The target is glutathione peroxidase.

Target sequence: MRKYLILLLVFFALQAVAQKNVYAFKVADNQGKMVSLKKWKGDVLLIVNTATKCGFTPQYKALEALYEKYRAEGFNILDFPCNQFGQQAPGSAAEIHEFCTSNFDVHFPQFAKIDVNGSHEIALYSYLKREQGFRGFGVGTMAEAMDKMLKKKDALYASNSDIKWNFTKFLVSREGKVIARFEPTDDMDMVEKCIVEALHK

Starting antibody Fv (heavy chain HC and light chain LC, each numbered sequentially): VH: EVQLVESGGGLVQPGRSLRLSCAASGFDFEDYYMHWVRQAPGKGLEWVSGIDDDGDPLGYADSVKGRFTISRDNAKNSLYLQMNSLRAEDTALYYCAKLLFYGPQDYFDEDVWGQGTMVTVSS VL: DIQMTQSPSSVSASVGDRVTITCRATQGINGYLAWYQQKPGKAPKLLIYAASTLYSGVPSRFSGSGSGTDFTLTISSLQPEDFATYYCQQYYLAPFTFGGGTKVEIK

Co-folded model of the target and the binder:
Amino acid sequence: MRKYLILLLVFFALQAVAQKNVYAFKVADNQGKMVSLKKWKGDVLLIVNTATKCGFTPQYKALEALYEKYRAEGFNILDFPCNQFGQQAPGSAAEIHEFCTSNFDVHFPQFAKIDVNGSHEIALYSYLKREQGFRGFGVGTMAEAMDKMLKKKDALYASNSDIKWNFTKFLVSREGKVIARFEPTDDMDMVEKCIVEALHK
Amino acid sequence: EVQLVESGGGLVQPGRSLRLSCAASGFDFEDYYMHWVRQAPGKGLEWVSGIDDDGDPLGYADSVKGRFTISRDNAKNSLYLQMNSLRAEDTALYYCAKLLFYGPQDYFDEDVWGQGTMVTVSS
Amino acid sequence: DIQMTQSPSSVSASVGDRVTITCRATQGINGYLAWYQQKPGKAPKLLIYAASTLYSGVPSRFSGSGSGTDFTLTISSLQPEDFATYYCQQYYLAPFTFGGGTKVEIK
Repeated sequence: MRKYLILLLVFFALQAVAQKNVYAFKVADNQGKMVSLKKWKGDVLLIVNTATKCGFTPQYKALEALYEKYRAEGFNILDFPCNQFGQQAPGSAAEIHEFCTSNFDVHFPQFAKIDVNGSHEIALYSYLKREQGFRGFGVGTMAEAMDKMLKKKDALYASNSDIKWNFTKFLVSREGKVIARFEPTDDMDMVEKCIVEALHK
Repeated sequence: EVQLVESGGGLVQPGRSLRLSCAASGFDFEDYYMHWVRQAPGKGLEWVSGIDDDGDPLGYADSVKGRFTISRDNAKNSLYLQMNSLRAEDTALYYCAKLLFYGPQDYFDEDVWGQGTMVTVSS
Repeated sequence: DIQMTQSPSSVSASVGDRVTITCRATQGINGYLAWYQQKPGKAPKLLIYAASTLYSGVPSRFSGSGSGTDFTLTISSLQPEDFATYYCQQYYLAPFTFGGGTKVEIK
């Protein structure tokens, strides 16, 4: 009886690891309609939690440039507004969409506002954070400012894989595997290099 | 409505000290990084120093490091620059500035400069 | 420290000309670049931040581009009010250094 239970647990653990990619998840579009991520099967995806009133909000211009440059090769950006960091994504989905198109000419898909941390985090983000953890903000004055601010709120903030701020990015391969995570302070040229590598693998 | 007013400039001899002040109004001063930028007559802009919202310096230009100290008093909405061991090359118009510094702060704030206060270091 | 090399140091141009000013950093600055305009006797005014984002109220004839270490300010059709000195500034790593400036003179 113990031998079969041990074999069952090992078999279940192997199946659990083998079962997951991003395509099992559904998310609400900006009108509240549930959409399966399998719609983007075969694309390289950049999944980003975003804000409209953040010092990193100008990154929308770089994100649109990446989208325009690589979309014909099977690249897409999935934009998830999130108000959990500094309350910097206020307003309705329609107001957020109008802001992004008017100021940054955004053409990539935008979704309903979500939680990425805590008891109401969406299942997609639970999976993303498990697959790719937080590895720090890197170097530079902005990276030091982020570290200082977050440590004031929680001295152990860096000890888990929770989303740390607006414009955290996850790179997803054409097979739906989460292959990289980037913080808002990471070099956008490095993000581009990783996108190109994923597109050509 | 956002205003920055510098004061404390003047004519001083080399080796002496001055303290510049900047009075801020029209915004929540305690939430923003603040900066000093100087411009020698007929020359370009030089970033001198900056300070975060907690009063920790962001750094100093190499030309002033060890001689100048930036500080702030959030209760008085005031930014300061203590300038010790002044040299002739410190002669400049000193601007107080609220620069767009991005990160945890709000995106749609104004980039605001004062009119500057003149410091002349001459024997 | 990050040094910013700006060129040309001056340019003479006619109304309607396209003017291009370049700025090169000694290392990558992750797009943390601003462009300022300064007229004689006035404080600088922000034109462009985050390398390519137009500041509110700035005419659309101004544009910024570039990445890594190389950045460009372009005035697509020079106007009489554009007579000024232009500065780049990196704000990636303190000290937040300025370029040496470019004086744009109207013929």

All structures and binding effects described here come from computation, not from experiment.

## Mutant 1

Together, LC N30R and L93Q are predicted to weaken binding sharply. In the starting design, LC Asn30 in CDR-L1 hydrogen-bonds to the backbone of the target's Thr185, Asp186 and Met188, while LC Leu93 rests on its Gly140. The mutant has no reliable docking position, so neither substitution can be singled out. The starting design remains the reference.

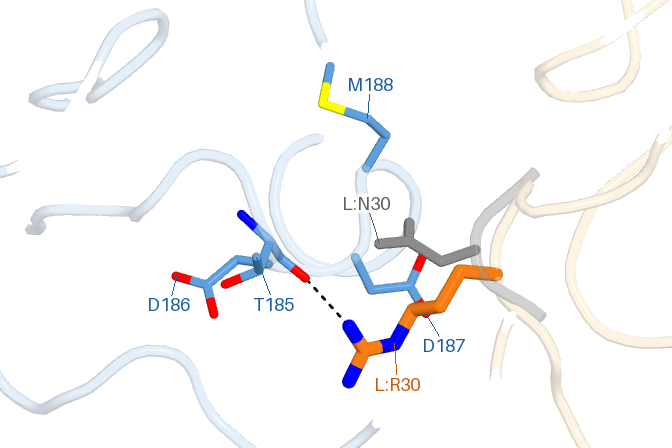
LC N30R beside target residues Thr185 to Met188, with the old side chain gray, the new one orange and the target's residues blue. Each close-up shows one of several predicted models, with close polar atoms joined by dashes; a bond that most other predictions lack is treated as absent in the text.

## Mutant 2

HC Y33P with LC Y92N is predicted to weaken binding. LC Tyr92 in CDR-L3 lies against the target's Gly140 and hydrogen-bonds to its Val139 backbone. The shorter asparagine keeps only the main-chain bond to target Thr141. Proline at HC 33 also gives up a faint contact with target Ala145. Both substitutions are dropped.

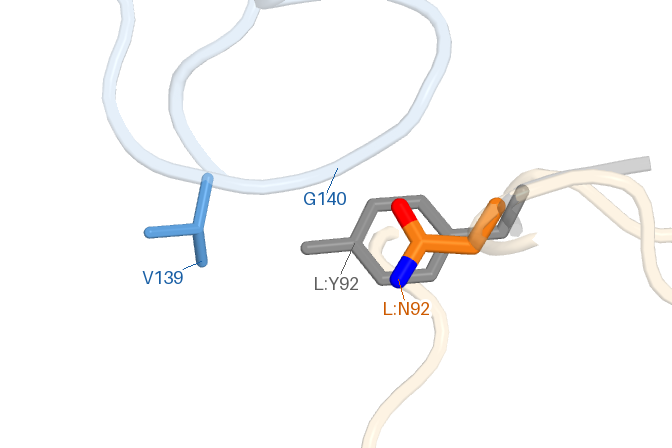
LC Y92N with the target's Val139 and Gly140.

## Mutant 3

HC F108K, in CDR-H3, is predicted to strengthen binding. The phenylalanine packs against the target's Lys53 and Phe99, whereas the lysine keeps only Phe99. The contacts do not explain the gain, but an aromatic ring appears unnecessary here. This mutant becomes the reference.

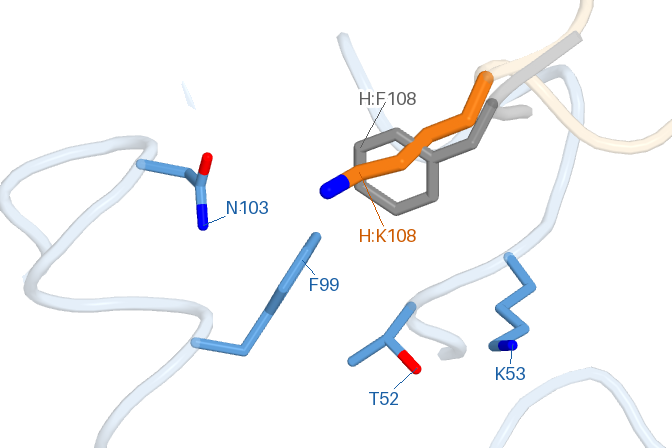
HC F108K near the target's Lys53, Phe99 and Asn103.

## Mutant 4

With HC G103L and P104W, predicted binding is essentially unchanged. HC Pro104 sits against the target's Met146, Met149 and Trp165. Tryptophan keeps these partners and adds target Ala145, while HC Leu103 gains packing and main-chain bonds with target Gly55 and Phe56. This hydrophobic patch seems to tolerate extra bulk without rewarding it, and the reference stays.

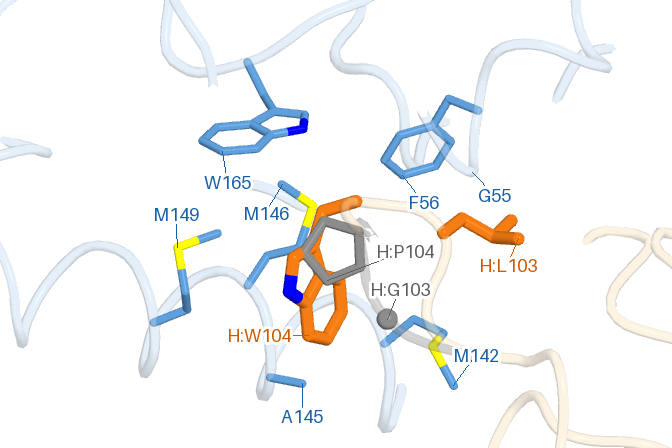
HC P104W and G103L among the target's Gly55, Phe56, Met146, Met149 and Trp165.

## Mutant 5

Combining HC D54L, Y102D, Y107R and K108I is predicted to weaken binding greatly. Leucine at HC 54 cannot form the aspartate's salt bridges with the target's Lys148 and Lys152. Arginine at HC 107 loses the tyrosine's packing on target Thr57, Pro58, Phe99 and Phe104. HC Ile108 leaves Phe99, and HC Asp102 finds no lasting partner. Lost charge pairing and lost packing could both contribute, and the set is discarded.

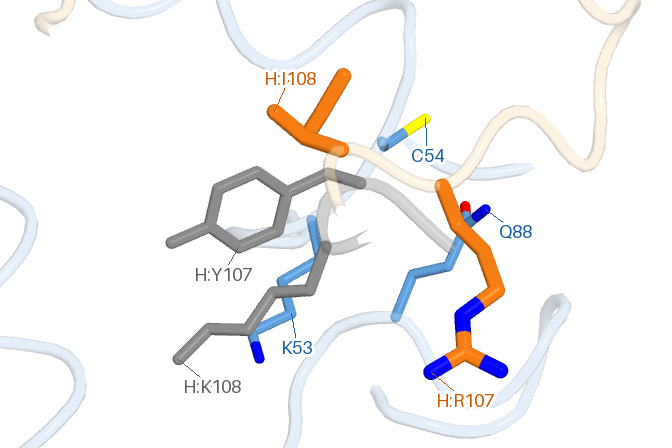
HC Y107R and K108I near the target's Lys53, Cys54 and Gln88, with the old binder laid onto the new pose.

## Mutant 6

LC A94L is predicted to strengthen binding. This CDR-L3 position trades a backbone hydrogen bond to the target's Thr141 for packing against it. Elsewhere, HC Phe101 gains contact with target Met142, and HC Asp53 replaces HC Asp56 in a salt bridge with target Lys148. The benefit may come from this wider resettling as much as from the leucine, which joins the reference.

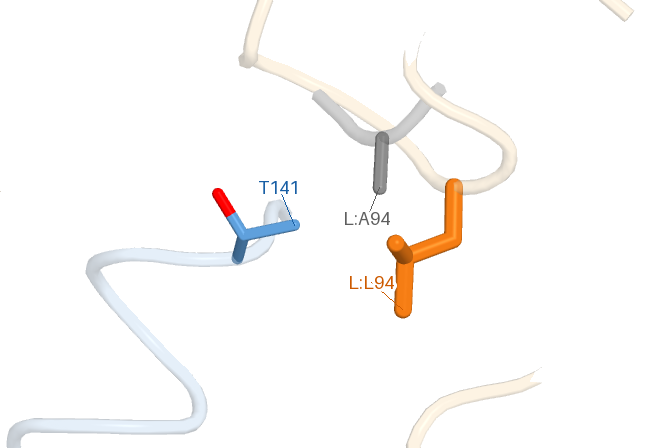
LC A94L beside the target's Thr141.

## Mutant 7

A large weakening of binding is predicted for HC Y33F. The CDR-H1 tyrosine packs on the target's Ala145, but phenylalanine holds no stable contact, and HC Phe101 loses target Met142. Only a hydroxyl is removed, and no hydrogen bond from it to the target accounts for the size of the effect. The reference keeps tyrosine.

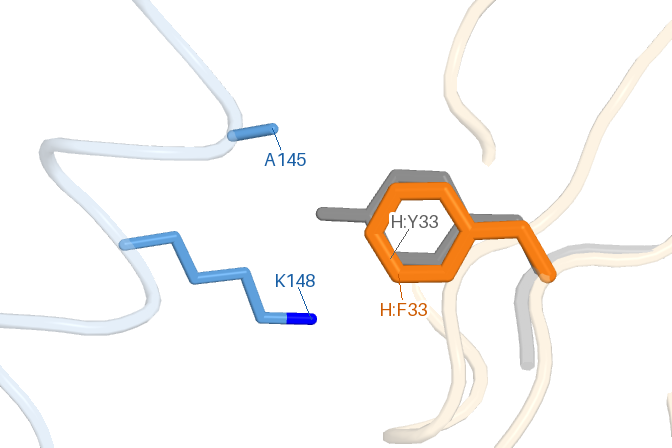
HC Y33F near the target's Ala145 and Lys148.

## Mutant 8

HC Y102D and Q105N with LC Y91M and L94A are predicted to weaken binding severely. HC Tyr102 now covers the target's Gly55, Phe56 and Pro58, a nonpolar surface that aspartate fails to engage. HC Asn105 still bonds to target Gln88 but loses the main-chain link to Gly55. Both LC positions are left merely grazing target Thr141. The effects cannot be separated, and nothing is kept.

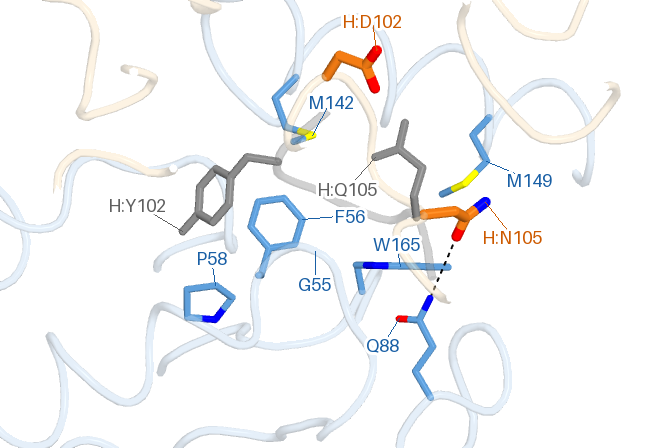
HC Q105N and Y102D with the target's Gly55, Phe56, Pro58 and Gln88.

## Mutant 9

HC Y33F, F101L and D106K with LC L94A are predicted to strengthen binding. HC Phe33 now packs on the target's Met142, which HC Leu101 vacates. LC Ala94 regains its backbone bond to target Thr141, and HC Lys106 only brushes the target's Lys53 loop. HC Tyr102 and Tyr107 pick up target Gln59 and Pro58, respectively.

Y33F is unfavorable alone, so its effect seems to depend on its surroundings, perhaps on room left by the smaller HC Leu101. No single substitution can take the credit, and all four enter the reference.

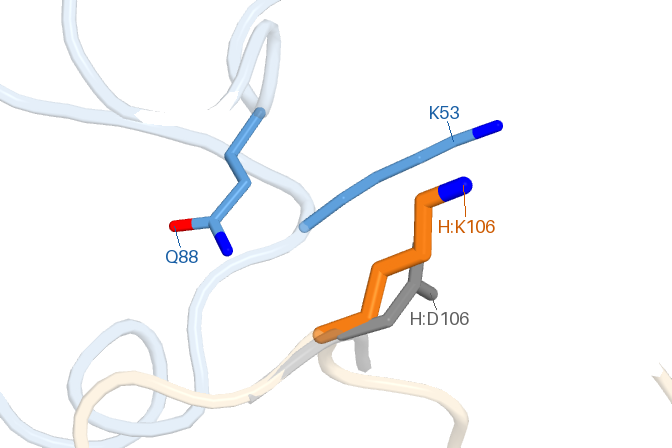
HC D106K near the target's Lys53 and Gln88.

## Mutant 10

Binding is predicted to weaken markedly with HC P104M and Y107I plus LC Y32F and F96N. In the reference, HC Pro104 contacts the target's Met146, Met149 and Trp165, HC Tyr107 covers its Thr57 and Pro58, and both LC aromatics touch its Met142. Changing these together leaves no dependable pose in which to trace the cause. The reference stands.

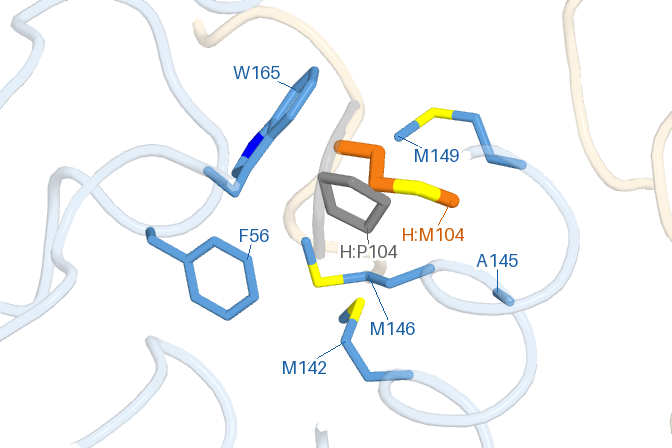
HC P104M among the target's Phe56, Met146, Met149 and Trp165.

## Mutant 11

HC Y102A alone is predicted to weaken binding greatly. The tyrosine lies across Phe56, Pro58 and Gln59 at the start of a target helix, while alanine only skims target Met142. A methyl group probably cannot replace the ring's broad surface, in keeping with the poor results of the mutants carrying aspartate here. Tyrosine is retained.

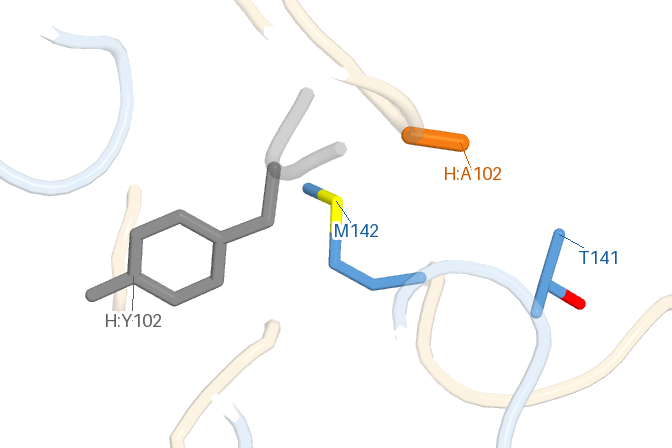
HC Y102A near the target's Thr141 and Met142, with the old binder laid onto the new pose.

## Mutant 12

HC Q105G is predicted to weaken binding. Glycine preserves the main-chain bond to the target's Gly55 and adds one to its Gln88. Neighboring HC Pro104, however, loses its own bond to Gln88 and its packing on target Met149 and Trp165. In this background the added flexibility may unseat the tip of CDR-H3. The reference is unchanged.

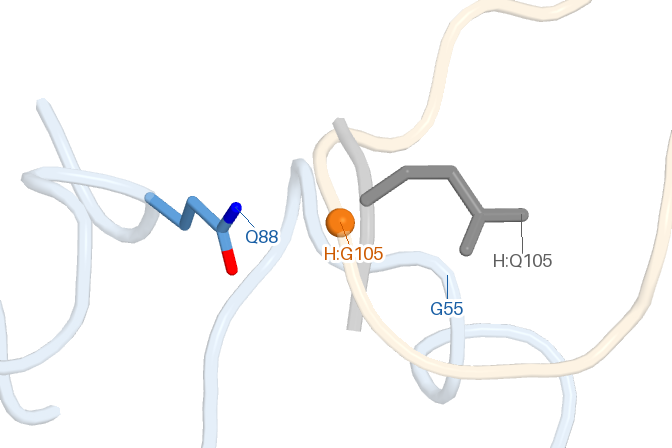
HC Q105G with the target's Gly55 and Gln88.

## Mutant 13

Pairing HC Q105G with LC Y91N is predicted to strengthen binding. HC Gly105 again bonds to the target's Gly55 and Gln88, but this time HC Pro104 stays seated. As in mutant 12, HC Asp54 gains a salt bridge with target Lys148 and HC Leu101 reaches target Met142.

LC Y91N is the only difference from that mutant, yet neither tyrosine nor asparagine steadily touches the target. Its effect is presumably indirect, perhaps giving CDR-H3 room to settle. The pair becomes the reference.

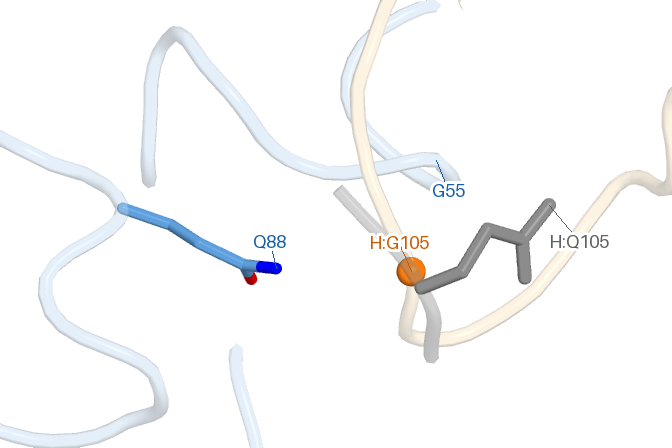
HC Q105G beside the target's Gly55 and Gln88.

## Mutant 14

For HC Y107G, the prediction is weaker binding. The main-chain bond to the target's Lys53 survives, but the ring's packing on its Lys53, Cys54, Thr57, Pro58, Phe99 and Phe104 disappears. HC Tyr102 picks up Pro58, apparently without making up the loss. This largely nonpolar site seems to favor a large ring, and the tyrosine stays.

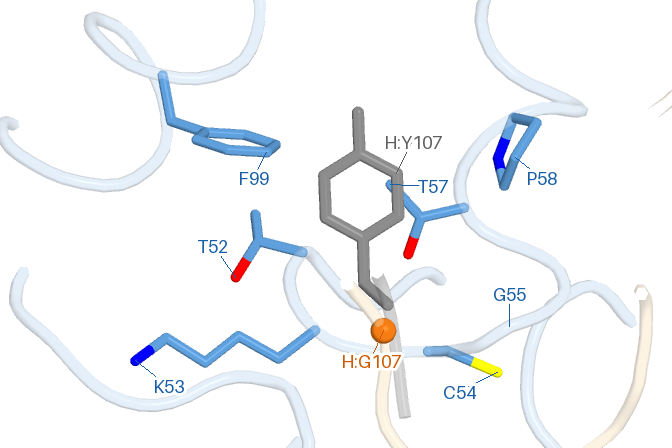
HC Y107G with the target's Lys53, Cys54, Thr57, Pro58 and Phe99.

## Mutant 15

HC Y102D and Y107R together are predicted to weaken binding drastically. HC Tyr102 packs on the target's Phe56 and hydrogen-bonds to its Gln59, while HC Tyr107 covers the adjoining surface around Pro58. With both replaced, no credible complex emerges. Charged groups are likely poor substitutes on these surfaces, and the mutant is set aside.

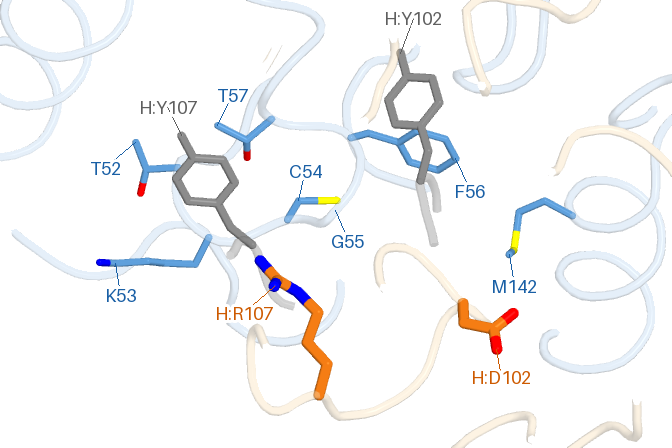
HC Y107R and Y102D near target residues Thr52 to Thr57, with the mutant laid onto the earlier design's pose.

## Mutant 16

HC Y102I and P104R with LC Y92W and F96L are predicted to weaken binding heavily. The antibody moves to a different pose, where LC Trp92 leaves the target's Val139 and Gly140 for a patch around its Asp29, Lys39 and Trp40. HC Arg104 abandons the methionine-rich site, and HC Ile102 and LC Leu96 hold no lasting contacts. The shift cannot be assigned to one substitution, and none is adopted.

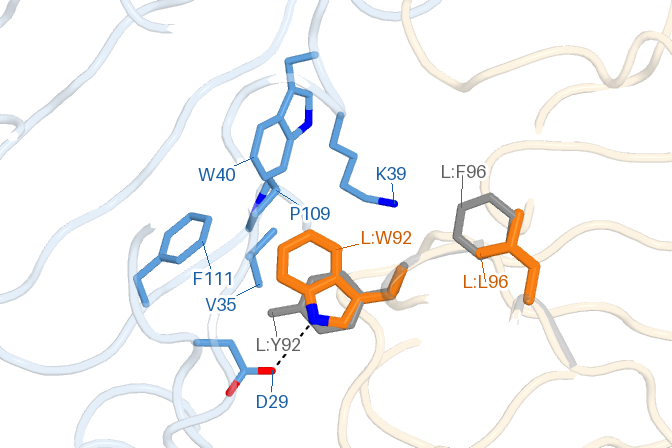
LC Y92W and F96L with the target's Asp29, Lys39, Trp40 and Phe111, the old binder laid onto the new pose.

## Best design and target preferences

Mutant 13 is the best design overall, with a confidently modelled interface and much stronger predicted binding than the start. It carries HC Y33F, F101L, Q105G, D106K and F108K, plus LC Y91N.

Final sequence: VH: EVQLVESGGGLVQPGRSLRLSCAASGFDFEDYFMHWVRQAPGKGLEWVSGIDDDGDPLGYADSVKGRFTISRDNAKNSLYLQMNSLRAEDTALYYCAKLLLYGPGKYKDEDVWGQGTMVTVSS VL: DIQMTQSPSSVSASVGDRVTITCRATQGINGYLAWYQQKPGKAPKLLIYAASTLYSGVPSRFSGSGSGTDFTLTISSLQPEDFATYYCQQNYLAPFTFGGGTKVEIK

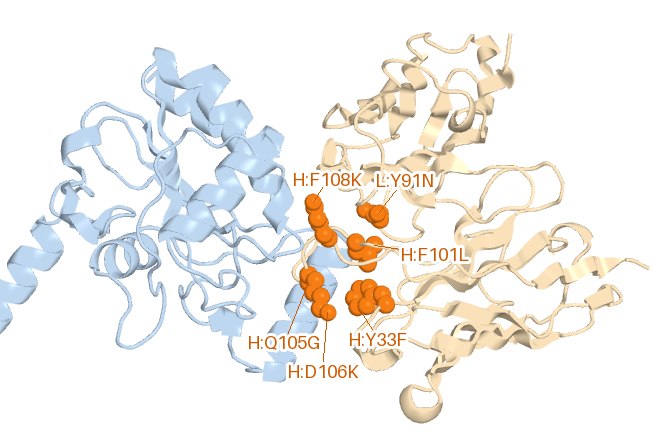
The final complex, with the target pale blue, the binder pale orange and side chains that differ from the start as orange spheres.

The predictions favor a CDR-H3 with tyrosine at HC 102, against the target's Phe56 and Gln59, and at HC 107, against its Pro58, Phe99 and Phe104. Single substitutions support both. Between them, the backbone bonds to target Gly55 and Gln88, and a nonpolar residue at HC 104 meets target Met146, Met149 and Trp165. Proline suffices there.

Around this core, the modelled interface pairs HC Asp52, Asp54 and Asp56 with the target's Lys148, with Asp54 also reaching Lys152. LC Asn30 bonds to the backbone of target Thr185, and LC Tyr32, Tyr92 and Phe96 cover target residues Val139 to Met142. Support for these positions is less direct, since they change only in combinations or not at all.

The predictions argue against small or charged residues in place of the CDR-H3 tyrosines. They also favor HC Phe33 and Gly105 only alongside their accompanying substitutions, as each is unfavorable when introduced alone.